Scientist: The target is a DUF503 domain-containing protein from Dictyoglomus, possibly just one domain of it.

Its sequence is: MLIGVCRVIISIPDSFSLKEKRKVKRSIVDRVRAKFNVSIAEVDSQEIWNELVLGISMVSTESKHIYEVMSEIIKLIEEQKEAELIDYEIDIL

The starting design, a 68-residue minibinder, is: DPVSDLLKELIEITDKLQQTVDDAEAEVDDDPENEDKRALLAFLKKAATDLFYFMFGIVRVAHYIRNN

Backbone model:
């Protein structure tokens, strides 16, 4: 059994309030949860209007599956109109 | 593998805690001037963040040990 974790840093350049940021976060999180069996949470920058840091974790029997799921999630985030991907880090145990 | 089993349990707890955060966010959105709801949300967000970084740290340390 393998454990995958991913930290994603996202810019929301047109957000000027936590309420606006929360709408974008909820859109991303809801879409990810609907498509993938992962745990996803905001894990940093909670008080910053235009920066969203998401933490993602999952279990799998294969590292290939973890990279495939994390890559699909990154692609989904890149497709969000309000969001700009800044960086991500994937670790597998 | 005992470390992997522990991390699976932590993932399950993290998921439940994040579900509680989501519920608390909805409560604040419906009643935004409620200080008690805002304080609870802030506490739950902090807990979720801390639990994720604790788990993330375990994965990184265990990965380092296995490969060195």
């Amino acid at each position: 059994m393998l454990i995958g974790v991913c930290r994603v840093i996202i810019s929301i350049p047109d957000s000027f309030s936590l309420k606006e940021k929360r709408k974008v976060k909820r859109s991303i999180v809801d879409r990810v949860r609907a498509k993938f069996n992962v745990s996803i949470a905001e894990v940093d920058s909670q008080e910053i209007w235009n920066e969203l840091v998401l933490g993602i974790s999952m279990v799998s029997t294969e590292s290939k599956h973890i990279y495939e799921v994390m890559s699909e999630i990154i692609k989904l985030i890149e497709e969000q109109k309000e969001a700009e991907l800044i960086d991500y880090e994937i670790d597998i145990l | 593998d005992p470390v992997s089993d522990l991390l699976k349990e932590l993932i399950e707890i993290t998921d439940k805690l994040q579900q509680t955060v989501d519920d608390a966010e909805a409560e604040v959105d419906d009643d935004p001037e409620n200080e008690d709801k805002r304080a609870l949300l802030a506490f739950l967000k902090k807990a979720a963040t801390d639990l994720f970084y604790f788990m993330f740290g375990i994965v990184r340390v265990a990965h380092y040990i296995r490969n060195n």

What is the site like?

Colleague: It spans several strands with mixed hydrophobic and charged residues, their neighbouring loops, and a helical stretch rich in arginine and lysine. All structures and outcomes here come from computation, not laboratory measurement. Each round compares a variant with the incumbent, the best design so far.

Scientist: What does F52L do in the binder's second helix?

Colleague: It is expected to reduce affinity, so F52 stays. Leucine gives up the aromatic ring, but neither design has a reliable placement on the target, so contacts cannot explain the result.

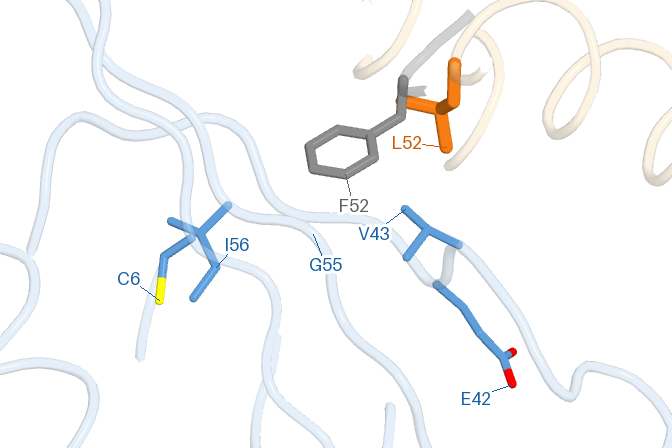
F52L is shown near target C6, V43 and G55, with the old side chain gray, the new one orange and target residues blue. Here and below, any dashes link polar atoms that lie close in one sampled model; some don't hold up in repeat predictions, and the text doesn't count them.

Scientist: And L7F, in the first helix?

Colleague: Predicted affinity stays about the same. The binding arrangement is uncertain with either leucine or the larger ring, and the start remains the incumbent.

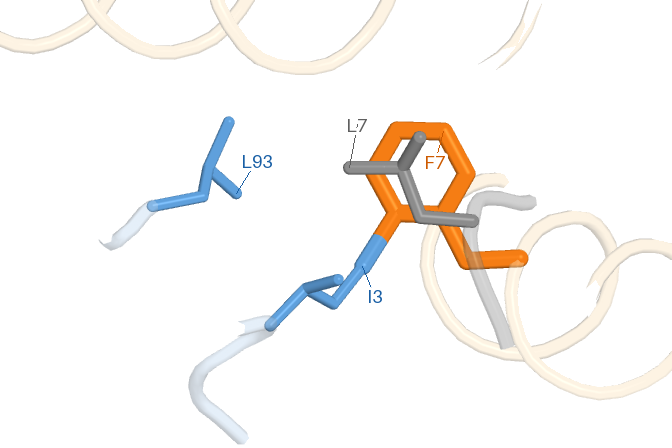
L7F is shown with target I3 and L93.

Scientist: What about S4F, near the beginning of that helix?

Colleague: It is predicted to be harmless, without helping. Trading a small hydroxyl group for a hydrophobic ring leaves the binder's placement unresolved, and the mutation is dropped.

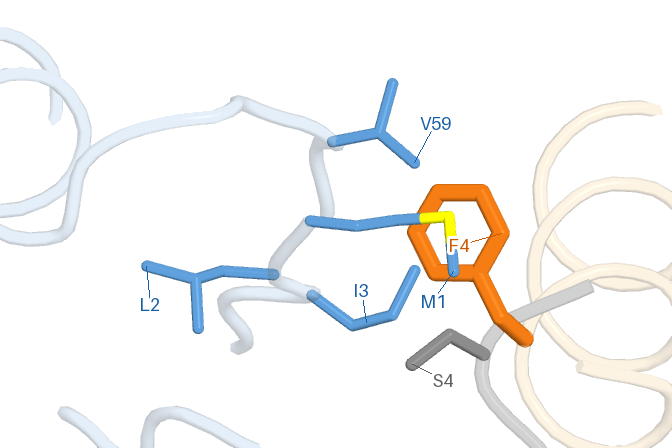
S4F appears beside target M1, L2, I3 and V59.

Scientist: Farther along, E25W replaces an acid with a bulky aromatic. How does it fare?

Colleague: No real change in affinity is expected. W25 rests against target R22, but there is no trustworthy starting arrangement to compare it with. E25 stays.

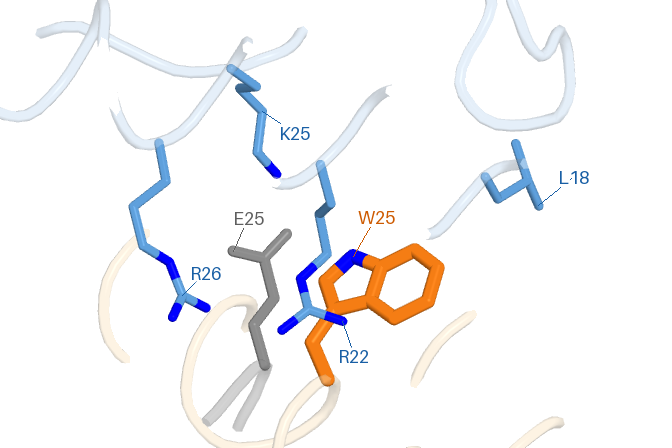
E25W is drawn with target L18, R22, K25 and R26.

Scientist: What happens with S4K and F56L together, one in each helix?

Colleague: The pair is expected to enhance affinity greatly, and this variant becomes the incumbent. The binder now has a defined placement. Its K4 hydrogen-bonds to the backbone of target M1 and lies against M1, I3 and L93, while its L56 contacts target V5 and D91.

Lysine offers a long hydrocarbon stem with a polar tip, and leucine may fit the strands more easily than a rigid ring. Neither mutation appears alone, so the credit belongs to the pair.

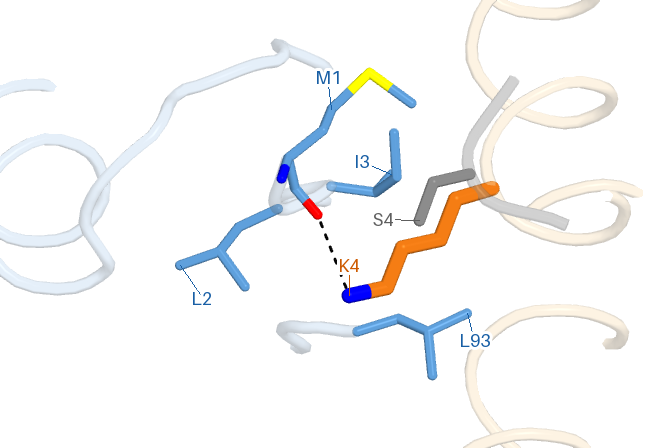
S4K is shown among target M1, L2, I3 and L93.

Scientist: How about D30E in the first helix with T49S in the second?

Colleague: Together they are predicted to be neutral, and neither is kept. Binder position 30 has no lasting contact with either acid. S49 preserves threonine's packing on target V43 and the hydrogen bond to its backbone, but loses the bond to target Q46. Binder Y53 gains contact with V43, which may compensate.

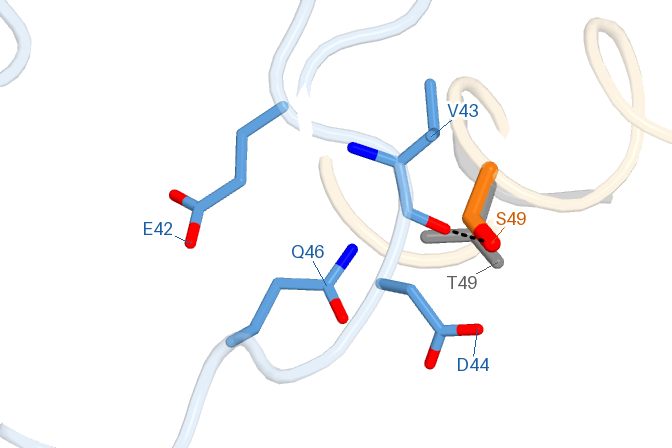
T49S appears with target E42, V43, D44 and Q46.

Scientist: What comes of H63N, late in the second helix?

Colleague: Expected affinity hardly moves, so H63 stays. Histidine only grazes target I92 and L93, whereas asparagine hydrogen-bonds to the I92 backbone. Binder Y53 shifts its packing from target D44 to V43, and binder V59 picks up L93. The new bond may merely replace one to water.

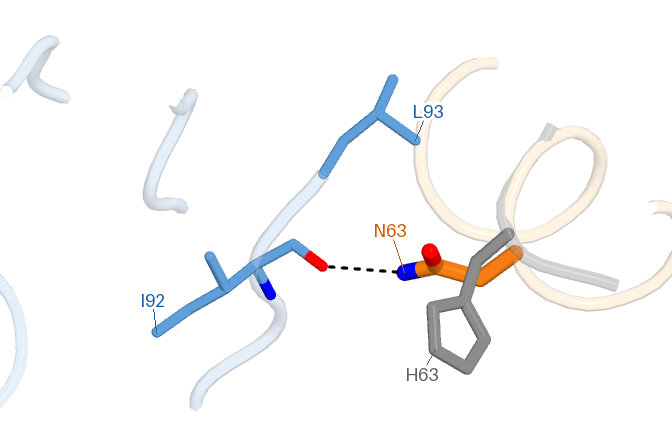
H63N is drawn beside target I92 and L93.

Scientist: Y53W exchanges aromatics in the middle of that helix. What follows?

Colleague: The mutation is predicted to be harmful and is set aside. Y53 packs against target R7 and D44 and hydrogen-bonds to both. Tryptophan still leans on R7 and bonds to the target V43 backbone, but loses tyrosine's hydrogen bonds, while binder V59 leaves target D91. Tyrosine's hydroxyl probably suits this charged patch better.

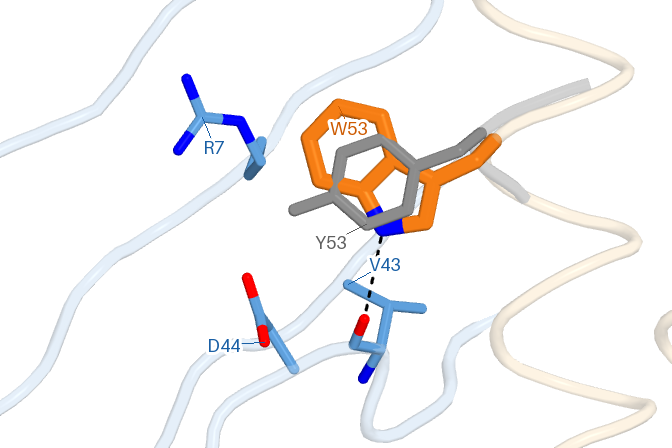
Y53W is shown with target R7, V43 and D44.

Scientist: And K45Q, earlier in the same helix?

Colleague: It is expected to enhance affinity and joins the incumbent. K45 touches target Q46 but puts a positive charge near target R22. Neutral glutamine keeps the Q46 contact and adds a hydrogen bond to it through its own backbone. Relief of repulsion and that bond plausibly both contribute.

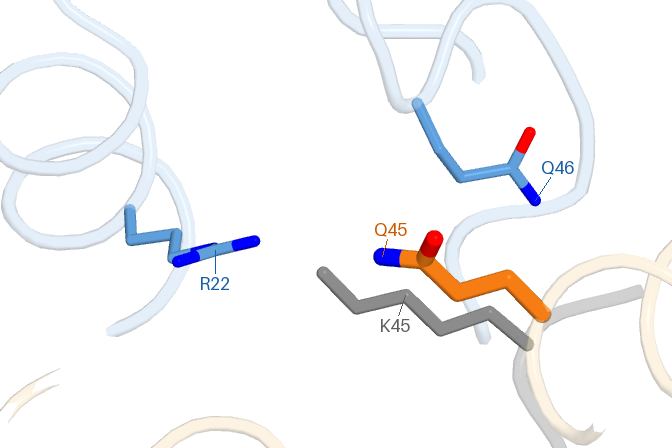
K45Q appears near target R22 and Q46.

Scientist: Returning to binder position 52, what does F52E do?

Colleague: It is expected to reduce affinity sharply, so the incumbent stands. F52 spreads across target V5, R7, V43 and G55, while glutamate reaches only V43. Binder K8, I11 and Y53 also lose their packing against target V59, M58 and R7, respectively. Because glycine has no side chain, G55 probably leaves a hollow that a ring fills better than a charged group.

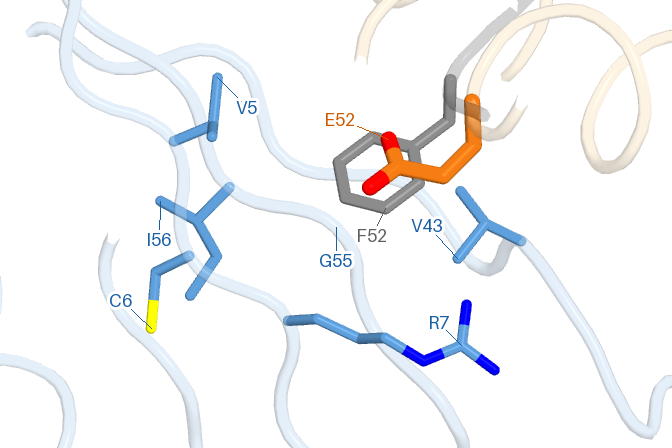
F52E is drawn with target V5, R7, V43 and G55.

Scientist: Q18A shortens a side chain midway along the first helix. What is the outcome?

Colleague: This mutation is predicted to be helpful and is carried forward. Alanine keeps glutamine's contact with target A41 but gives up a hydrogen bond to the target E42 backbone. Meanwhile, binder D15 gains packing and a backbone hydrogen bond with target S39. The smaller residue may let the helix settle closer to the strand.

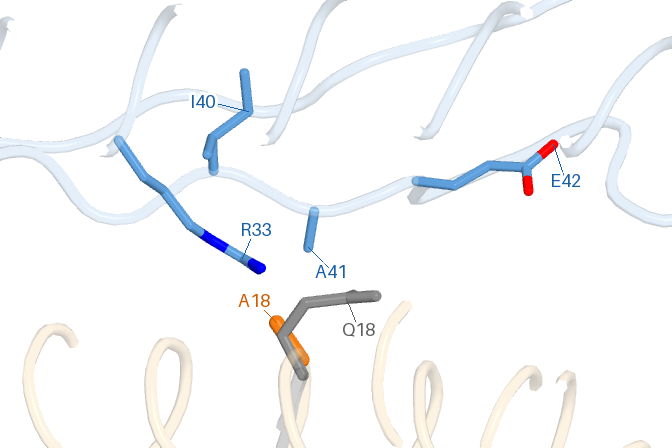
Q18A is shown beside target R33, I40, A41 and E42.

Scientist: What about V28L, toward the end of that helix?

Colleague: Predicted affinity is essentially unchanged, and V28 stays. Either side chain only brushes target R22. Binder E25 loses its salt bridge to R22, with no evident net cost.

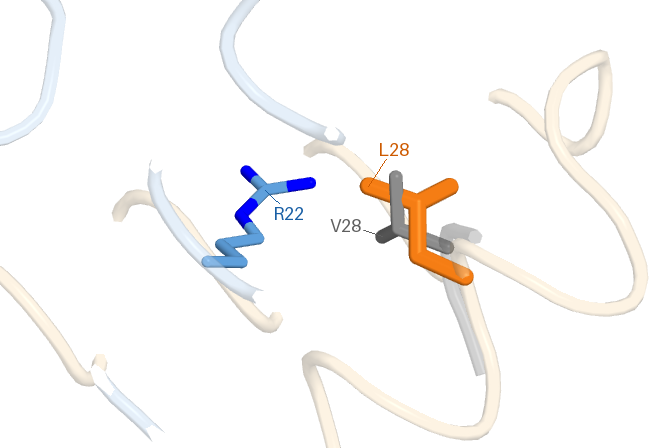
V28L appears with target R22.

Scientist: How does D15S, also in the first helix, compare?

Colleague: It is predicted to be harmless but brings no gain, so it is not adopted. Serine, like aspartate, sits against target S39 and hydrogen-bonds to it through the binder backbone. That may be why the acid is dispensable.

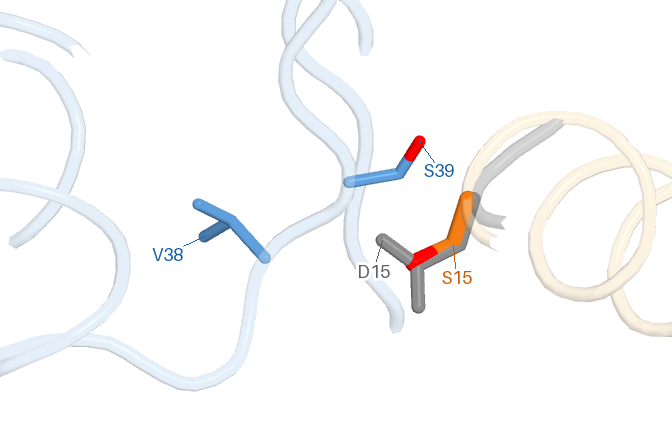
D15S is drawn next to target V38 and S39.

Scientist: Suppose V59R and R66V come together, toward the end of the second helix?

Colleague: They are predicted to be very harmful, and both are discarded. V59 rests on target D91, whereas R59 contacts target L93 without forming a salt bridge to D91. V66 loses arginine's faint touch on L93. Binder Y53 gains target V43, but binder K4 loses target I3 and L93, and binder I11 loses target M58.

The long R59 might displace the first helix, though this round cannot separate the two mutations.

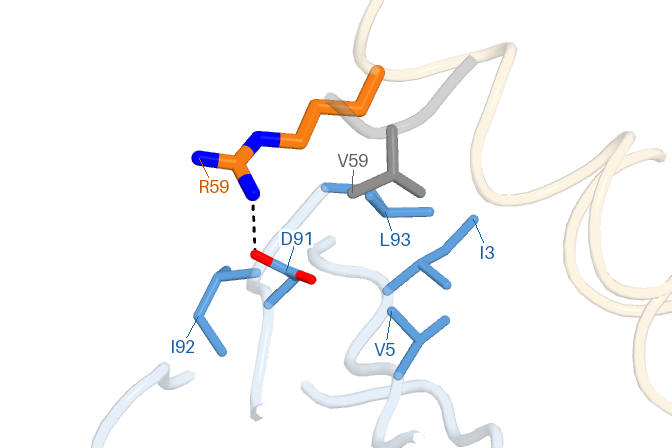
V59R is shown with target I3, V5, D91 and L93.

Scientist: What does H63Q do in that same region?

Colleague: Affinity is expected to hold level, leaving H63 in place. Like asparagine, glutamine turns a glancing contact into a hydrogen bond to the backbone of target I92. Binder V59 loses target D91, perhaps offsetting any benefit.

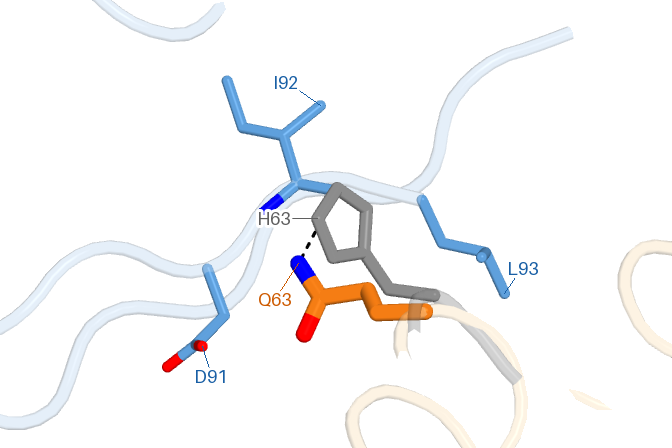
H63Q appears beside target D91, I92 and L93.

Scientist: And I11Y in the first helix, combined with T49S?

Colleague: That combination is expected to reduce affinity greatly and is not kept. I11 nestles against target I3, S57 and M58. Tyrosine keeps S57 and M58 and reaches target S39 and V59, but loses I3. Binder K4 loses its packing on target M1 and I3, and binder K8 leaves target V59, although binder L7 and Y53 gain target L93 and V43, respectively.

S49 again lacks the bond to target Q46. Since T49S is tolerated in an earlier round, the bulky tyrosine is the likelier cause, though it is not isolated.

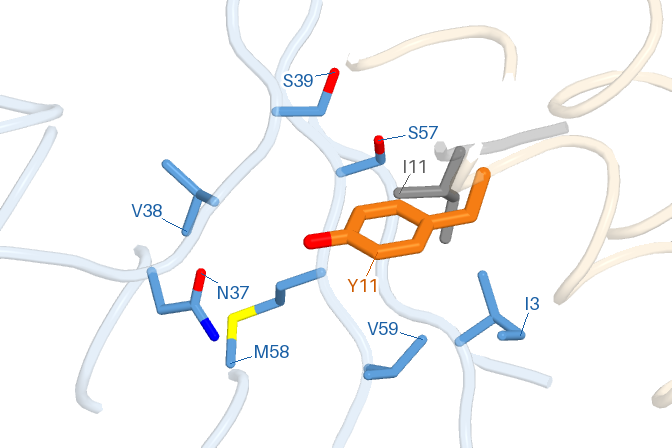
I11Y is drawn among target I3, S39, S57, M58 and V59.

Scientist: D5E lengthens an acid near the binder's beginning. Does it matter?

Colleague: It is predicted to be neutral, so D5 remains. Both acids only skim target M1, which suggests that the extra length has little to engage.

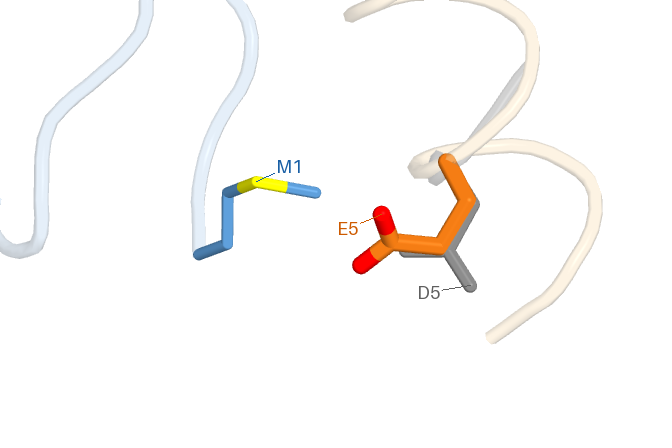
D5E is shown near target M1.

Scientist: What about F52I, which keeps that second-helix position hydrophobic?

Colleague: The prediction is that it reduces affinity severely, and F52 is retained. Isoleucine holds target V43 but loses V5, R7 and G55. Binder I11 leaves target M58, and the hydrogen bonds from binder Q45 to target Q46 and from binder T49 to target V43 disappear. A new salt bridge from binder D22 to target K25 and contact between binder V59 and target V5 do not make up for this.

With leucine and glutamate also ranking below phenylalanine, the broad, flat ring seems to matter beyond hydrophobicity alone.

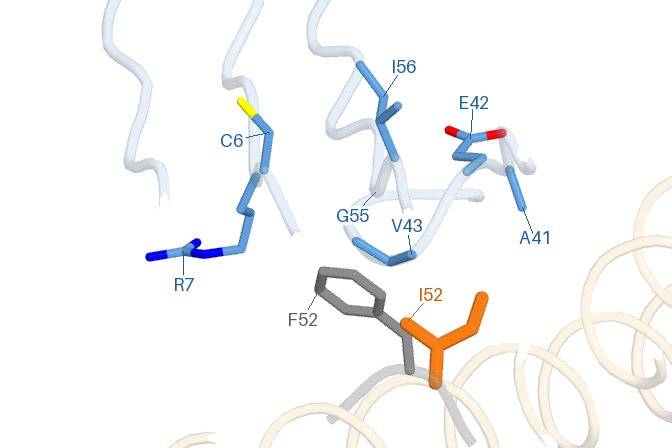
F52I appears with target R7, A41, V43 and G55.

Scientist: How does Q19R in the first helix fare alongside H63N?

Colleague: The pair is predicted to be harmless, with no advantage over the incumbent. Q19 scarcely meets target R33, while R19 lies against it and brings like charges together. N63 again bonds to the target I92 backbone. Added contact and repulsion may cancel, and neither mutation is kept.

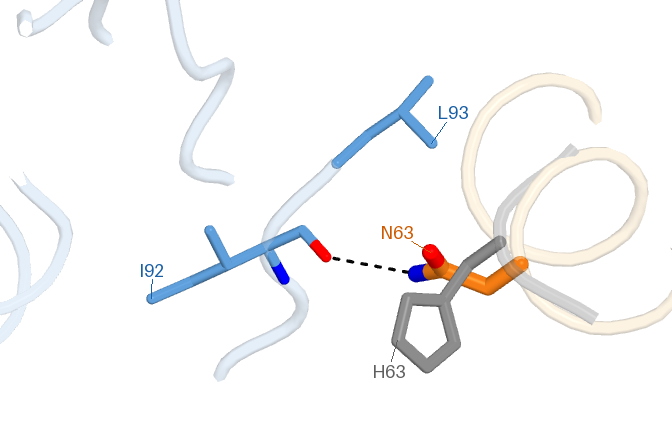
H63N is shown with target I92 and L93.

Scientist: Which design ranks best overall?

Colleague: The one carrying S4K, Q18A, K45Q and F56L. Its predicted affinity is far better than the start's, and its interface is modelled with confidence.

Its sequence is: DPVKDLLKELIEITDKLAQTVDDAEAEVDDDPENEDKRALLAFLQKAATDLFYFMLGIVRVAHYIRNN

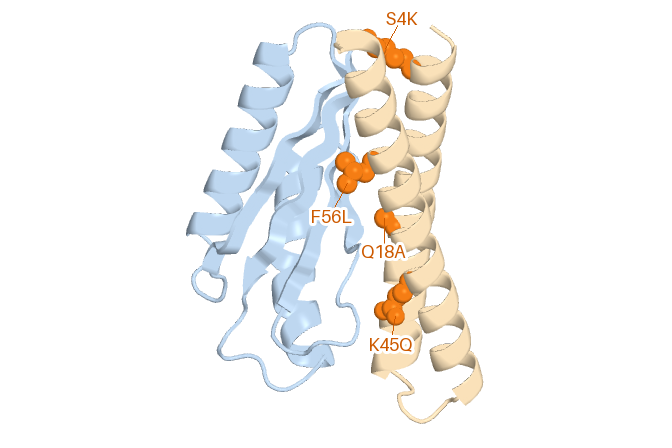
The whole final complex shows the target in pale blue and the binder in pale orange, with side chains that differ from the start as orange spheres.

Scientist: So what does this target want from a binder?

Colleague: The predictions favor two helices fitted closely against the target's strands. On the second helix, they favor phenylalanine at 52 over target V5, R7, V43 and G55, and tyrosine at 53 to hydrogen-bond with target R7 and D44. Neutral glutamine suits position 45, near target R22. Binder L56 and V59 supply modest aliphatic side chains by target D91, and binder R60 forms salt bridges with target E89 and D91.

On the first helix, K4, favored together with L56, reaches both ends of the target chain. Binder I11 covers target I3, S57 and M58, and a small alanine suits position 18 against target A41. Binder D22, E25 and D29 offer acids to the target's basic helix, though E25 appears replaceable.

The predictions argue against losing the ring at binder position 52, putting tryptophan at 53 or keeping lysine at 45. Bulky replacements at 11 and 59 also look risky, although that evidence comes from paired mutations. Extra hydrogen bonds at the edge, as at 63, bring no expected gain in affinity, so fit and charge across the main interface deserve attention first.